The target is a bacterial hemerythrin family protein. Its site is mostly helical, with a hydrophobic patch bordered by charged side chains and a short loop.

Target sequence: MSDIFKWNDEYLIGIDEIDEQHKRLFSIAATFEQAKTDSQSIKALMEVFRYTREHFTLEEEFMKKVNYPGYYEHEQEHETFIDELNDLVADFDNSLEERDKLIALLAHWVVDHICNSDHLISSFVDTKT

The binder is a nanobody, which starts as: QVQLVESGGGLVQAGGSLRLSCAASGRSIKNYIMGWFRQAPGKERDIVAAISPTGLIKYYADSVKGRFTISRDNAKNTVYLQMNSLKPEDTAVYYCNANGLPRRGGPRGDSWGQGTQVTVSS

Co-folded model of the target and the binder:
């Protein structure tokens, strides 16, 4: 069991509704990593899809609401993740190789995107107050 | 946007069989995890079965394992639920679900059918 999907308060960006969704995404990614059977894996992927949809919708609407100038680039990161996730799930057979690819994608998306891309949103908002 | 229409429900005696179909339109289901859910009166909607895009990975609720079989035909854009050895406890409205992430510009919510009634008499 790895700590890669363990929530850390340093991941907070300071936007309450987005931070709550980030915590849920970490929990769902951990559930997928811990899944051991085909049944557990497909159920966890269904939750990944649902929460990803909810989160991207909220975050993109927030970026529009605050006129975030990086909106286009940030939306492209979301679309890239969607494409990569769909491609991996389309051929997913629950082998160790396919699981490792999905875990790596989720780690990059959930951890690196939050730490690097989402913080830019909150930094912009802070400069406008 | 994917649109789902279930069919094949009806009244059947305990021990009988039914085959549900879910015809999808508007978009291909080839990249979707597809599922069957059911809701009995006064109860929450519960997952019954799910199937990966290739059909290689399937989930069944414990209450139906060994009796129900989910399958898909991506060329016909259709998902099936074969229900054997039916019990009165299987009485519910059965819903088809498409769970996936459509690309930019499409609705991002789950797609659900309107449901088909299955009634199993003793």
């Amino acid at each position: 069991m790895s700590d890669i999907f363990k929530w850390n308060d340093e991941y907070l960006i300071g936007i309450d509704e987005i931070d709550e969704q980030h915590k849920r995404l970490f929990s769902i990614a951990a559930t997928f990593e811990q899944a051991k059977t085909d049944s557990q894996s497909i159920k966890a992927l269904m939750e990944v899809f649902r929460y990803t949809r909810e989160h991207f919708t909220l975050e993109e609407e927030f970026m529009k609401k605050v006129n975030y100038p990086g909106y286009y680039e940030h939306e492209q990161e979301h679309e890239t993740f969607i494409d990569e996730l769909n491609d991996l799930v389309a051929d997913f057979d629950n082998s160790l190789e396919e699981r490792d690819k999905l875990i790596a994608l989720l780690a990059h998306w959930v951890v690196d995107h939050i730490c690097n891309s989402d913080h830019l949103i909150s930094s912009f908002v802070d400069t406008k107050t | 946007q994917v649109q789902l229409v279930e069919s094949g429900g009806g009244l059947v005696q305990a021990g009988g069989s039914l085959r549900l179909s879910c015809a999808a339109s508007g978009r291909s289901i080839k990249n979707y995890i597809m599922g069957w859910f059911r809701q009995a009166p006064g109860k929450e909607r519960d997952i019954v079965a799910a199937i990966s895009p290739t059909g290689l990975i399937k989930y069944y609720a414990d209450s139906v394992k060994g009796r129900f079989t989910i399958s898909r035909d991506n060329a016909k854009n259709t998902v099936y639920l074969q229900m054997n050895s039916l019990k009165p406890e299987d009485t519910a409205v059965y819903y088809c679900n498409a769970n996936g992430l459509p690309r930019r510009g499409g609705p991002r919510g789950d797609s659900w059918g309107q449901g088909t009634q299955v009634t199993v008499s003793s």

All structures and outcomes here are computed, not measured, so the binding effects may be mistaken. Numbering is sequential along each chain and follows no antibody scheme. Each round mutates the best binder so far, called the parent.

At the start, the binder's CDR1, CDR2 and framework gather around target Ile42, Met46 and Val89. CDR3 lays Leu101 against target Phe49 and Ile82, and forms salt bridges with target Arg53, Glu60, Glu79 and Asp83.

What happens when CDR2 changes Pro53 to Arg and Lys58 to Tyr? The result is a predicted loss. Proline rests on target Val89 and Ala90, whereas arginine keeps only Ala90, and position 58 stays peripheral. A long, charged side chain may suit this nonpolar spot poorly.

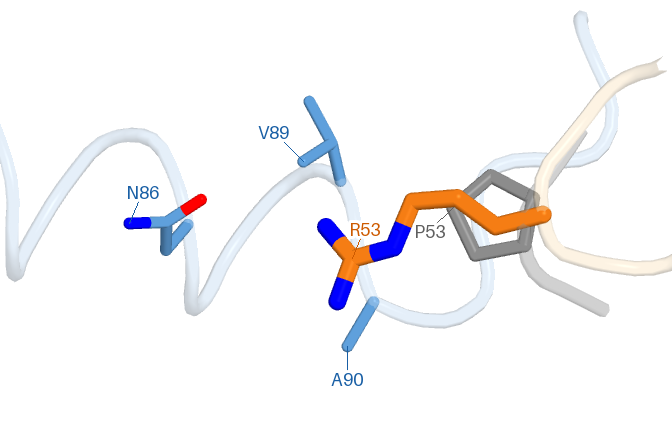
Pro53 to Arg beside target Asn86, Val89 and Ala90, with the old side chain gray, the new one orange and target residues blue. The close-ups each come from a single predicted structure, whose polar contacts are dashed; the text follows the consensus of the predictions, so the two can differ.

How about Pro53 to Trp, Asn99 to Val and Arg108 to Glu? This is a predicted gain, and the design becomes the parent. Tryptophan spreads over target Leu45, Phe49, Val89 and Phe92. Valine gives up a hydrogen bond to the target's Met46 backbone but reaches its Arg50. Glu108 loses the salt bridges to target Glu60 and Glu79, yet removes a positive charge from beside target Arg53. Any of the three could be responsible.

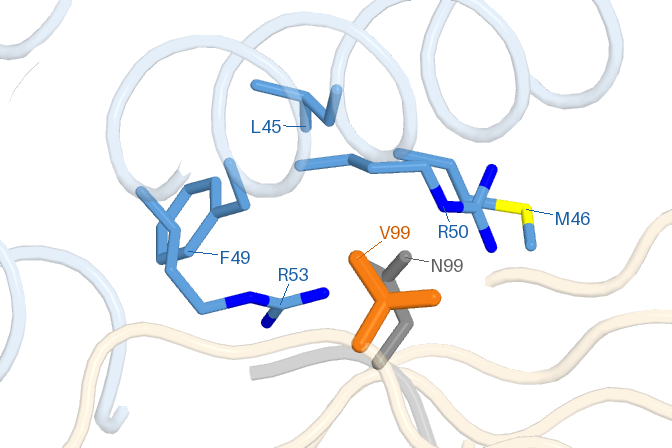
Asn99 to Val among target Met46, Phe49, Arg50 and Arg53.

What follows from Ser52 to Ile with Glu108 to Met? The calculation strongly disfavors the pair. Isoleucine meets target Ile42, but neighboring Trp53 loses target Leu45 and Phe92, which suggests crowding. Methionine drops the negative charge and only grazes target Arg53.

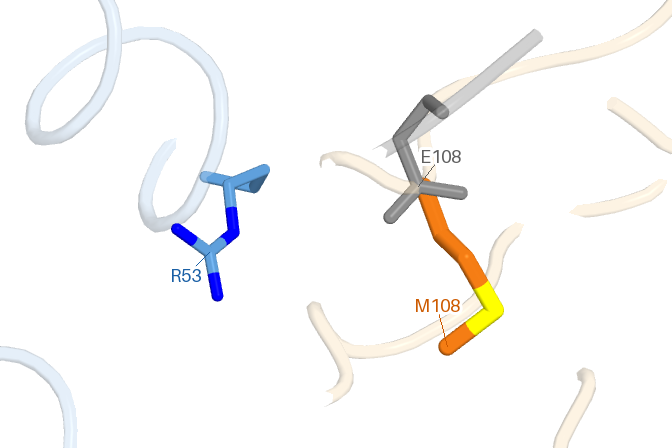
Glu108 to Met near target Arg53.

How do Thr54 to Asn and Pro102 to Glu fare? They are predicted to be beneficial, and both carry forward. Where threonine hardly reaches the target, Asn54 hydrogen bonds to its Phe92 backbone. Glu102 adds a backbone hydrogen bond with target Arg53, and its charge may also suit that basic neighbor. Elsewhere, binder Asn31 settles against target Asn86.

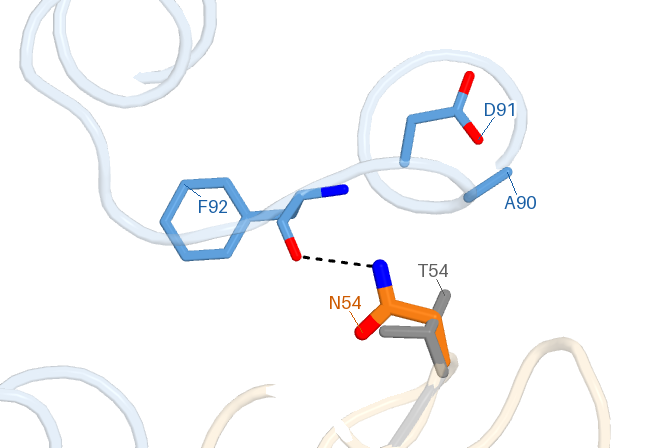
Thr54 to Asn beside target Ala90, Asp91 and Phe92.

What do Lys58 to Met and Gly100 to Val bring? They bring a large predicted loss. Position 58 remains marginal, and Val100 makes a backbone hydrogen bond with target Arg53, but binder Asn31 and Leu56 lose target Asn86 and Asp93, respectively. Glycine may allow a loop shape that branched valine resists.

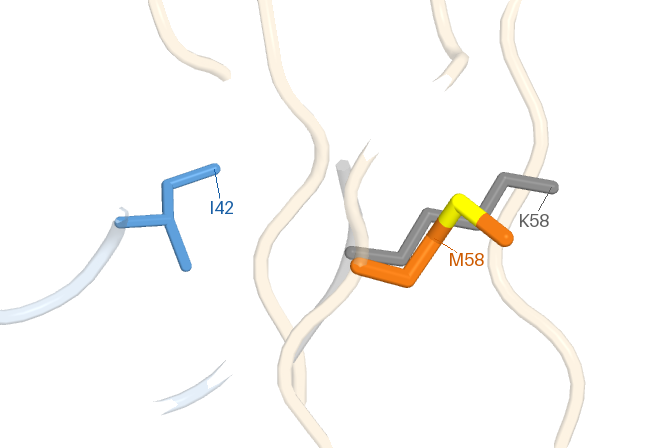
Lys58 to Met near target Ile42.

What about Asn54 to Ser, Ile57 to Lys and Arg103 to Leu? The predicted effect is strongly negative. No reliable binding arrangement emerges, so only the parent offers clues. There, Asn54 bonds to the target's loop, Ile57 lies against target Ile42 and Phe92, and Arg103 pairs with target Glu79 and Asp83. The mutations put all of these at risk.

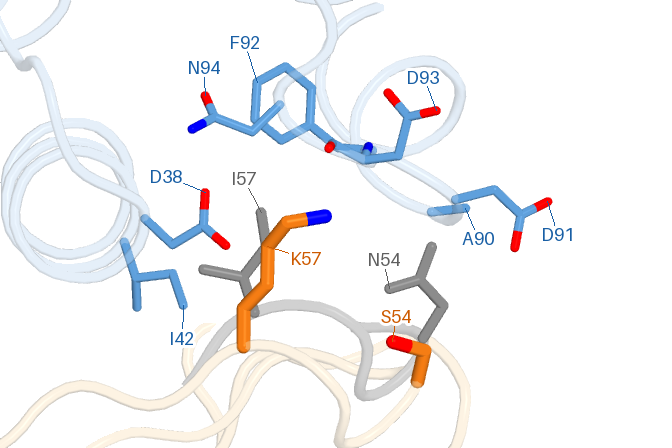
Ile57 to Lys and Asn54 to Ser, with target Asp38, Ile42, Phe92 and Asp93.

Where do Ile57 to Thr, Tyr59 to Leu and Asp110 to Tyr lead? They are predicted to be deleterious. The smaller threonine loses the target's loop from Phe92 to Asn94, and Tyr110 touches target Arg50 without aspartate's salt bridge. Leu59 adds contact with target Ile42, apparently too little to compensate.

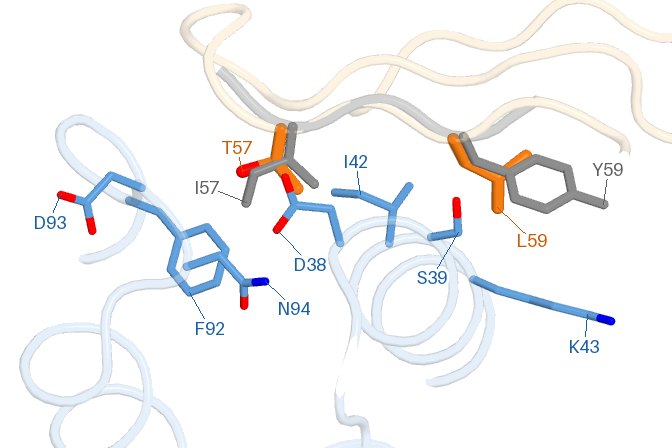
Ile57 to Thr and Tyr59 to Leu, with target Ser39, Ile42, Lys43 and Phe92.

What is the effect of Ser52 to Ile, Leu101 to Val and Glu108 to Lys? The set is disfavored by the calculation. Ile52 again meets target Ile42, while the shorter Val101 loses target Thr52. Lys108 gains a backbone hydrogen bond with target Arg53, but may also bring like charges together.

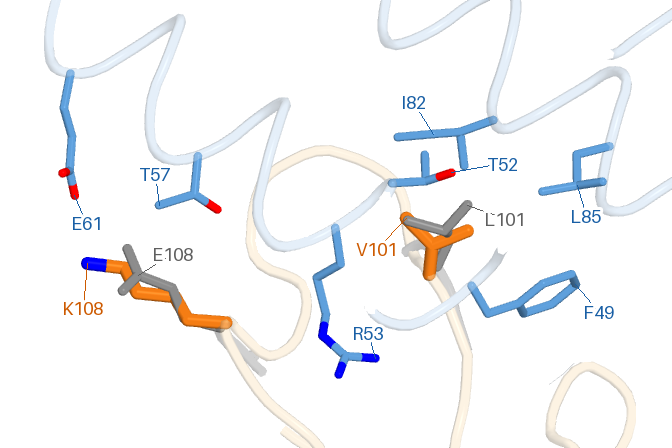
Leu101 to Val and Glu108 to Lys, with target Phe49, Thr52, Arg53 and Ile82.

How does the parent take Tyr59 to Thr, Asn97 to Asp and Pro107 to Asn? The combination is predicted to be neutral, so the parent stays. Thr59 trades target Lys43 for contact with target Ile42 and a hydrogen bond to target Ser39. Asp97 turns a hydrogen bond with target Arg50 into a salt bridge, and position 107 loses only a faint contact. These exchanges may roughly cancel.

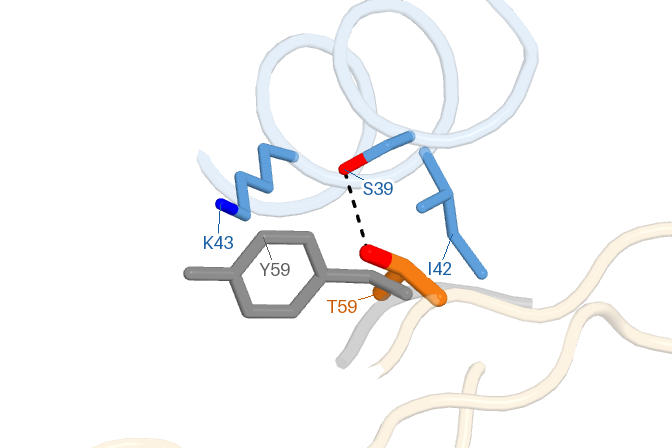
Tyr59 to Thr beside target Ser39, Ile42 and Lys43.

What comes of Ile33 to Val and Leu101 to Ser? A large predicted loss follows. Leucine touches target Phe49, Thr52, Arg53 and Ile82, while serine keeps only Phe49 and loses the backbone hydrogen bond to target Asn86. Val33 no longer reaches target Leu45. Both smaller residues probably leave hydrophobic surface poorly covered.

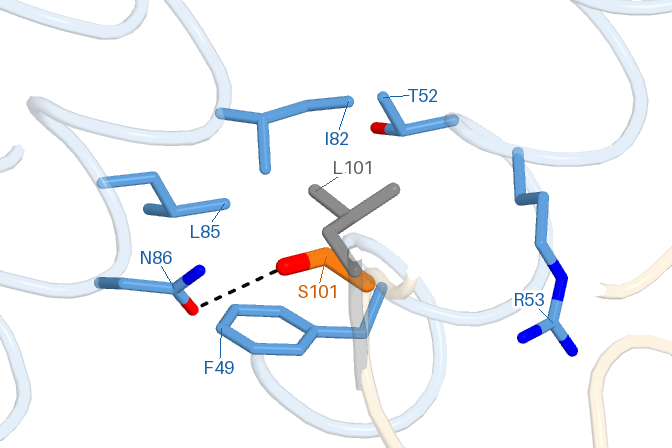
Leu101 to Ser among target Phe49, Thr52, Ile82 and Asn86.

And Trp53 to Pro with Gly100 to Arg? Here the predicted effect is negative. Proline holds only target Val89 and Ala90, though binder Ile33 and Val99 pick up target Phe49. Arg100 leans on target Asn86, which binder Asn31 lets go. The cost could lie in losing either the ring or the glycine.

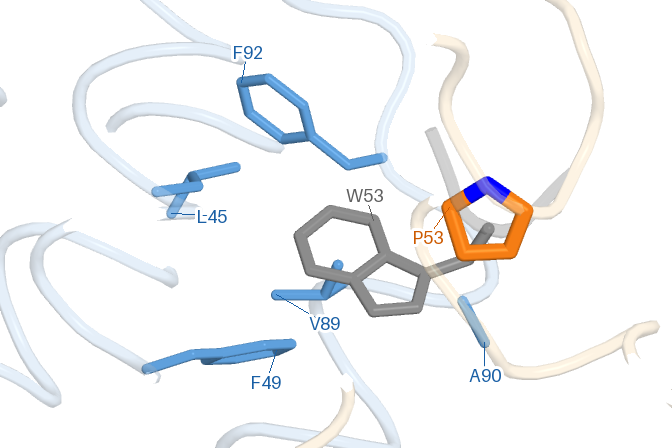
Trp53 to Pro with target Leu45, Phe49, Val89 and Phe92.

What does the calculation make of Gly100 to Ile and Arg103 to Tyr? It strongly disfavors them. Tyrosine touches target Glu60, His78, Glu79 and Ile82 and hydrogen bonds to the first, but arginine's salt bridges to target Glu79 and Asp83 disappear. Ile100 adds bulk while scarcely meeting target Phe49. Broader contact seems not to repay the lost charge or flexibility.

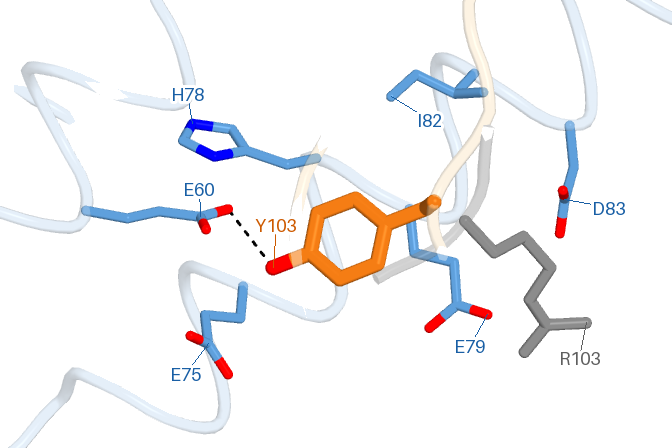
Arg103 to Tyr among target Glu60, His78, Glu79 and Asp83.

What if the mutations are Ser52 to Asn, Gly100 to Leu and Leu101 to Phe? They are predicted to be highly deleterious. The binder cannot be placed with confidence, so its new contacts are unknown. All three residues grow, making crowding a plausible cause.

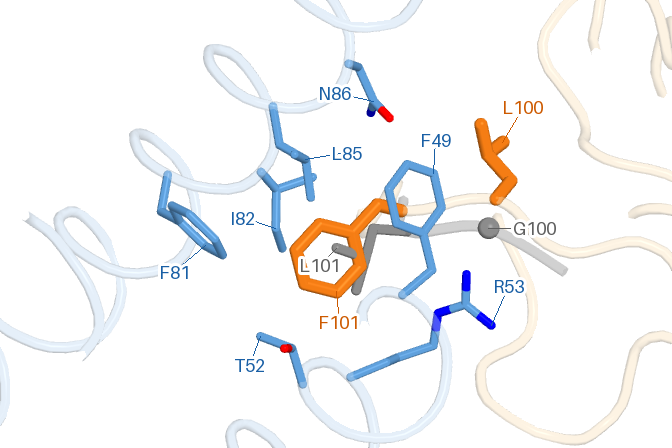
Leu101 to Phe and Gly100 to Leu, with target Phe49, Arg53, Ile82 and Leu85.

How do Ala50 to Phe, Ile51 to Leu and Arg104 to Tyr turn out? The predicted loss is large. Phe50 extends from target Met46 to target Ile42 and Lys43, but the binder's Phe37 and Ile47 lose that methionine, as if pushed away by the ring. Leu51 makes no lasting contact, and Tyr104 forfeits a salt bridge to target Glu75.

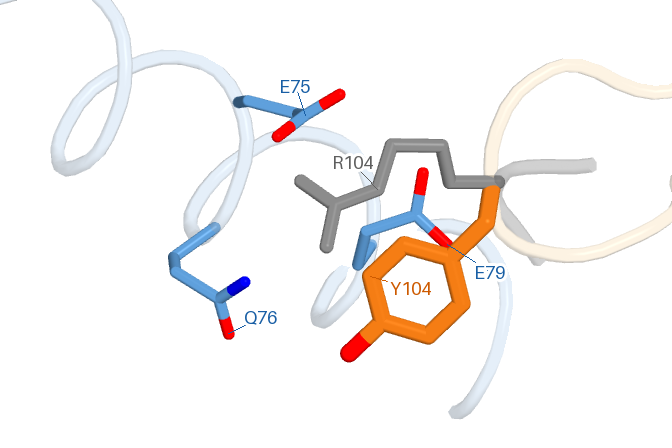
Arg104 to Tyr beside target Glu75, Gln76 and Glu79.

What happens with Asn31 to Phe and Tyr59 to Trp? The prediction is essentially unchanged, and neither is kept. Phe31 rests on target Asn86 as asparagine does. Trp59 adds target Ile42, while binder Phe37 loses target Met46. Both positions appear to tolerate a larger ring.

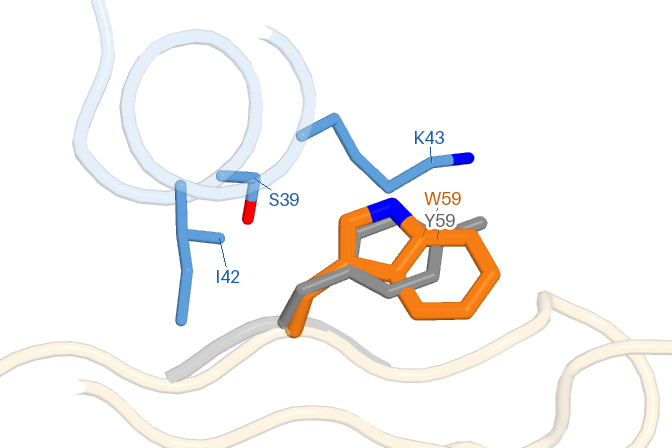
Tyr59 to Trp beside target Ser39, Ile42 and Lys43.

What about Leu101 to Val, Glu102 to Asp and Asp110 to Arg? Their predicted effect is strongly negative. Val101 exchanges target Arg53 for target Leu85, and Asp102 keeps the backbone hydrogen bond. Arg110 loses the salt bridge to target Arg50 and merely brushes target Glu54. This charge reversal is a likely contributor, though it is not tested alone.

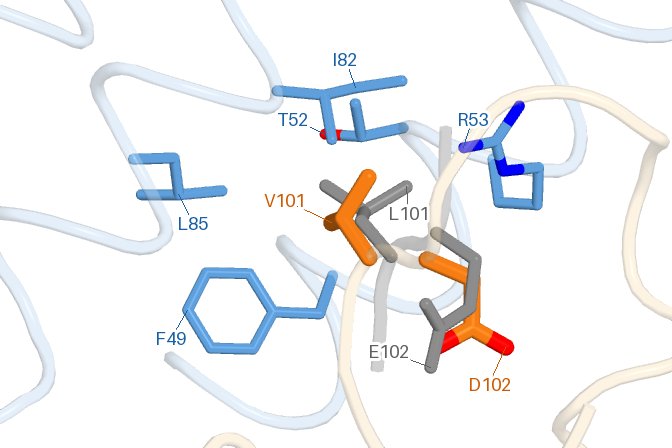
Leu101 to Val and Glu102 to Asp, with target Phe49, Arg53, Ile82 and Leu85.

Where do Trp53 to Pro and Val99 to Asn lead? The pair is favored by the calculation and is kept. Proline retains only target Val89, but Asn99 regains its hydrogen bond to the target's Met46 backbone and adds one to target Arg53. Binder Asn99 and Ile33 now cover target Phe49, and Arg104 forms a salt bridge with target Glu79. Proline's earlier showing may therefore reflect its company, Arg100 or Val99.

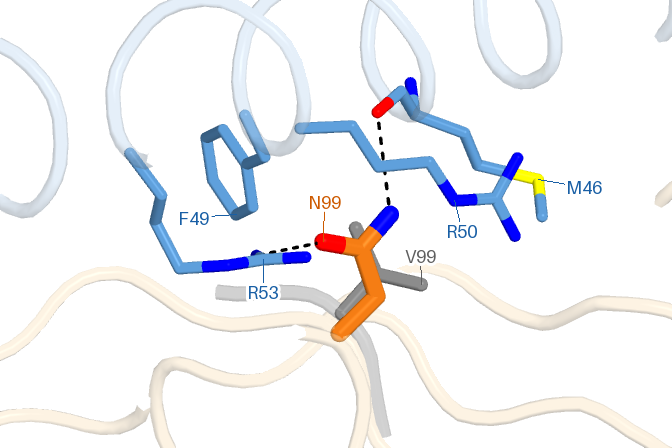
Val99 to Asn among target Met46, Phe49, Arg50 and Arg53.

This design is the best overall, with a confidently modelled interface and a large predicted gain over the start: QVQLVESGGGLVQAGGSLRLSCAASGRSIKNYIMGWFRQAPGKERDIVAAISPNGLIKYYADSVKGRFTISRDNAKNTVYLQMNSLKPEDTAVYYCNANGLERRGGPEGDSWGQGTQVTVSS

It differs from the start only by Thr54 to Asn, Pro102 to Glu and Arg108 to Glu. Neither glutamate makes a steady contact in this complex, so contacts do not explain whatever they contribute. A less positive CDR3 may better suit target Arg50 and Arg53.

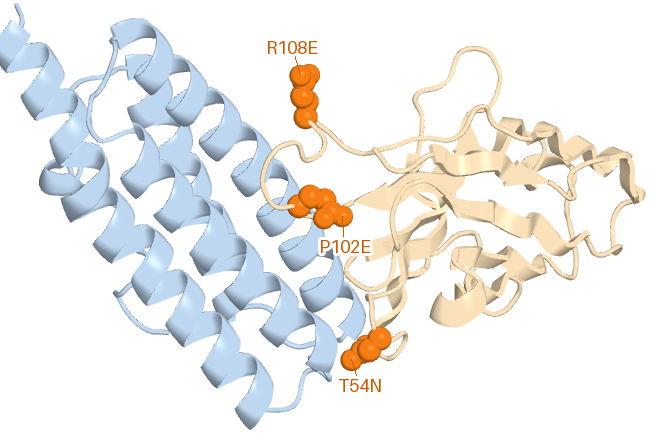
The final complex, with the target pale blue, the binder pale orange and side chains that differ from the start as orange spheres.

Against this target, the predictions favor medium-sized aliphatic side chains on the hydrophobic patch: Ile33 on target Ile42, Leu45, Met46 and Phe49, Ile57 on target Ile42 and Phe92, and Leu101 between target Phe49 and Ile82. Around them, they favor Asn54 and Asn99 hydrogen bonding to the target's backbone, Arg103 and Arg104 facing the acidic patch at target Glu79 and Asp83, and Asp110 pairing with target Arg50 and Arg53. Binder positions 31 and 59 appear more forgiving.

The predictions disfavor designs that enlarge the binder's Ala50, Ser52 or Gly100, shorten its aliphatic anchors, or remove its matching charges, even when new contacts appear. Because the mutations always come in groups, each of these preferences remains an inference.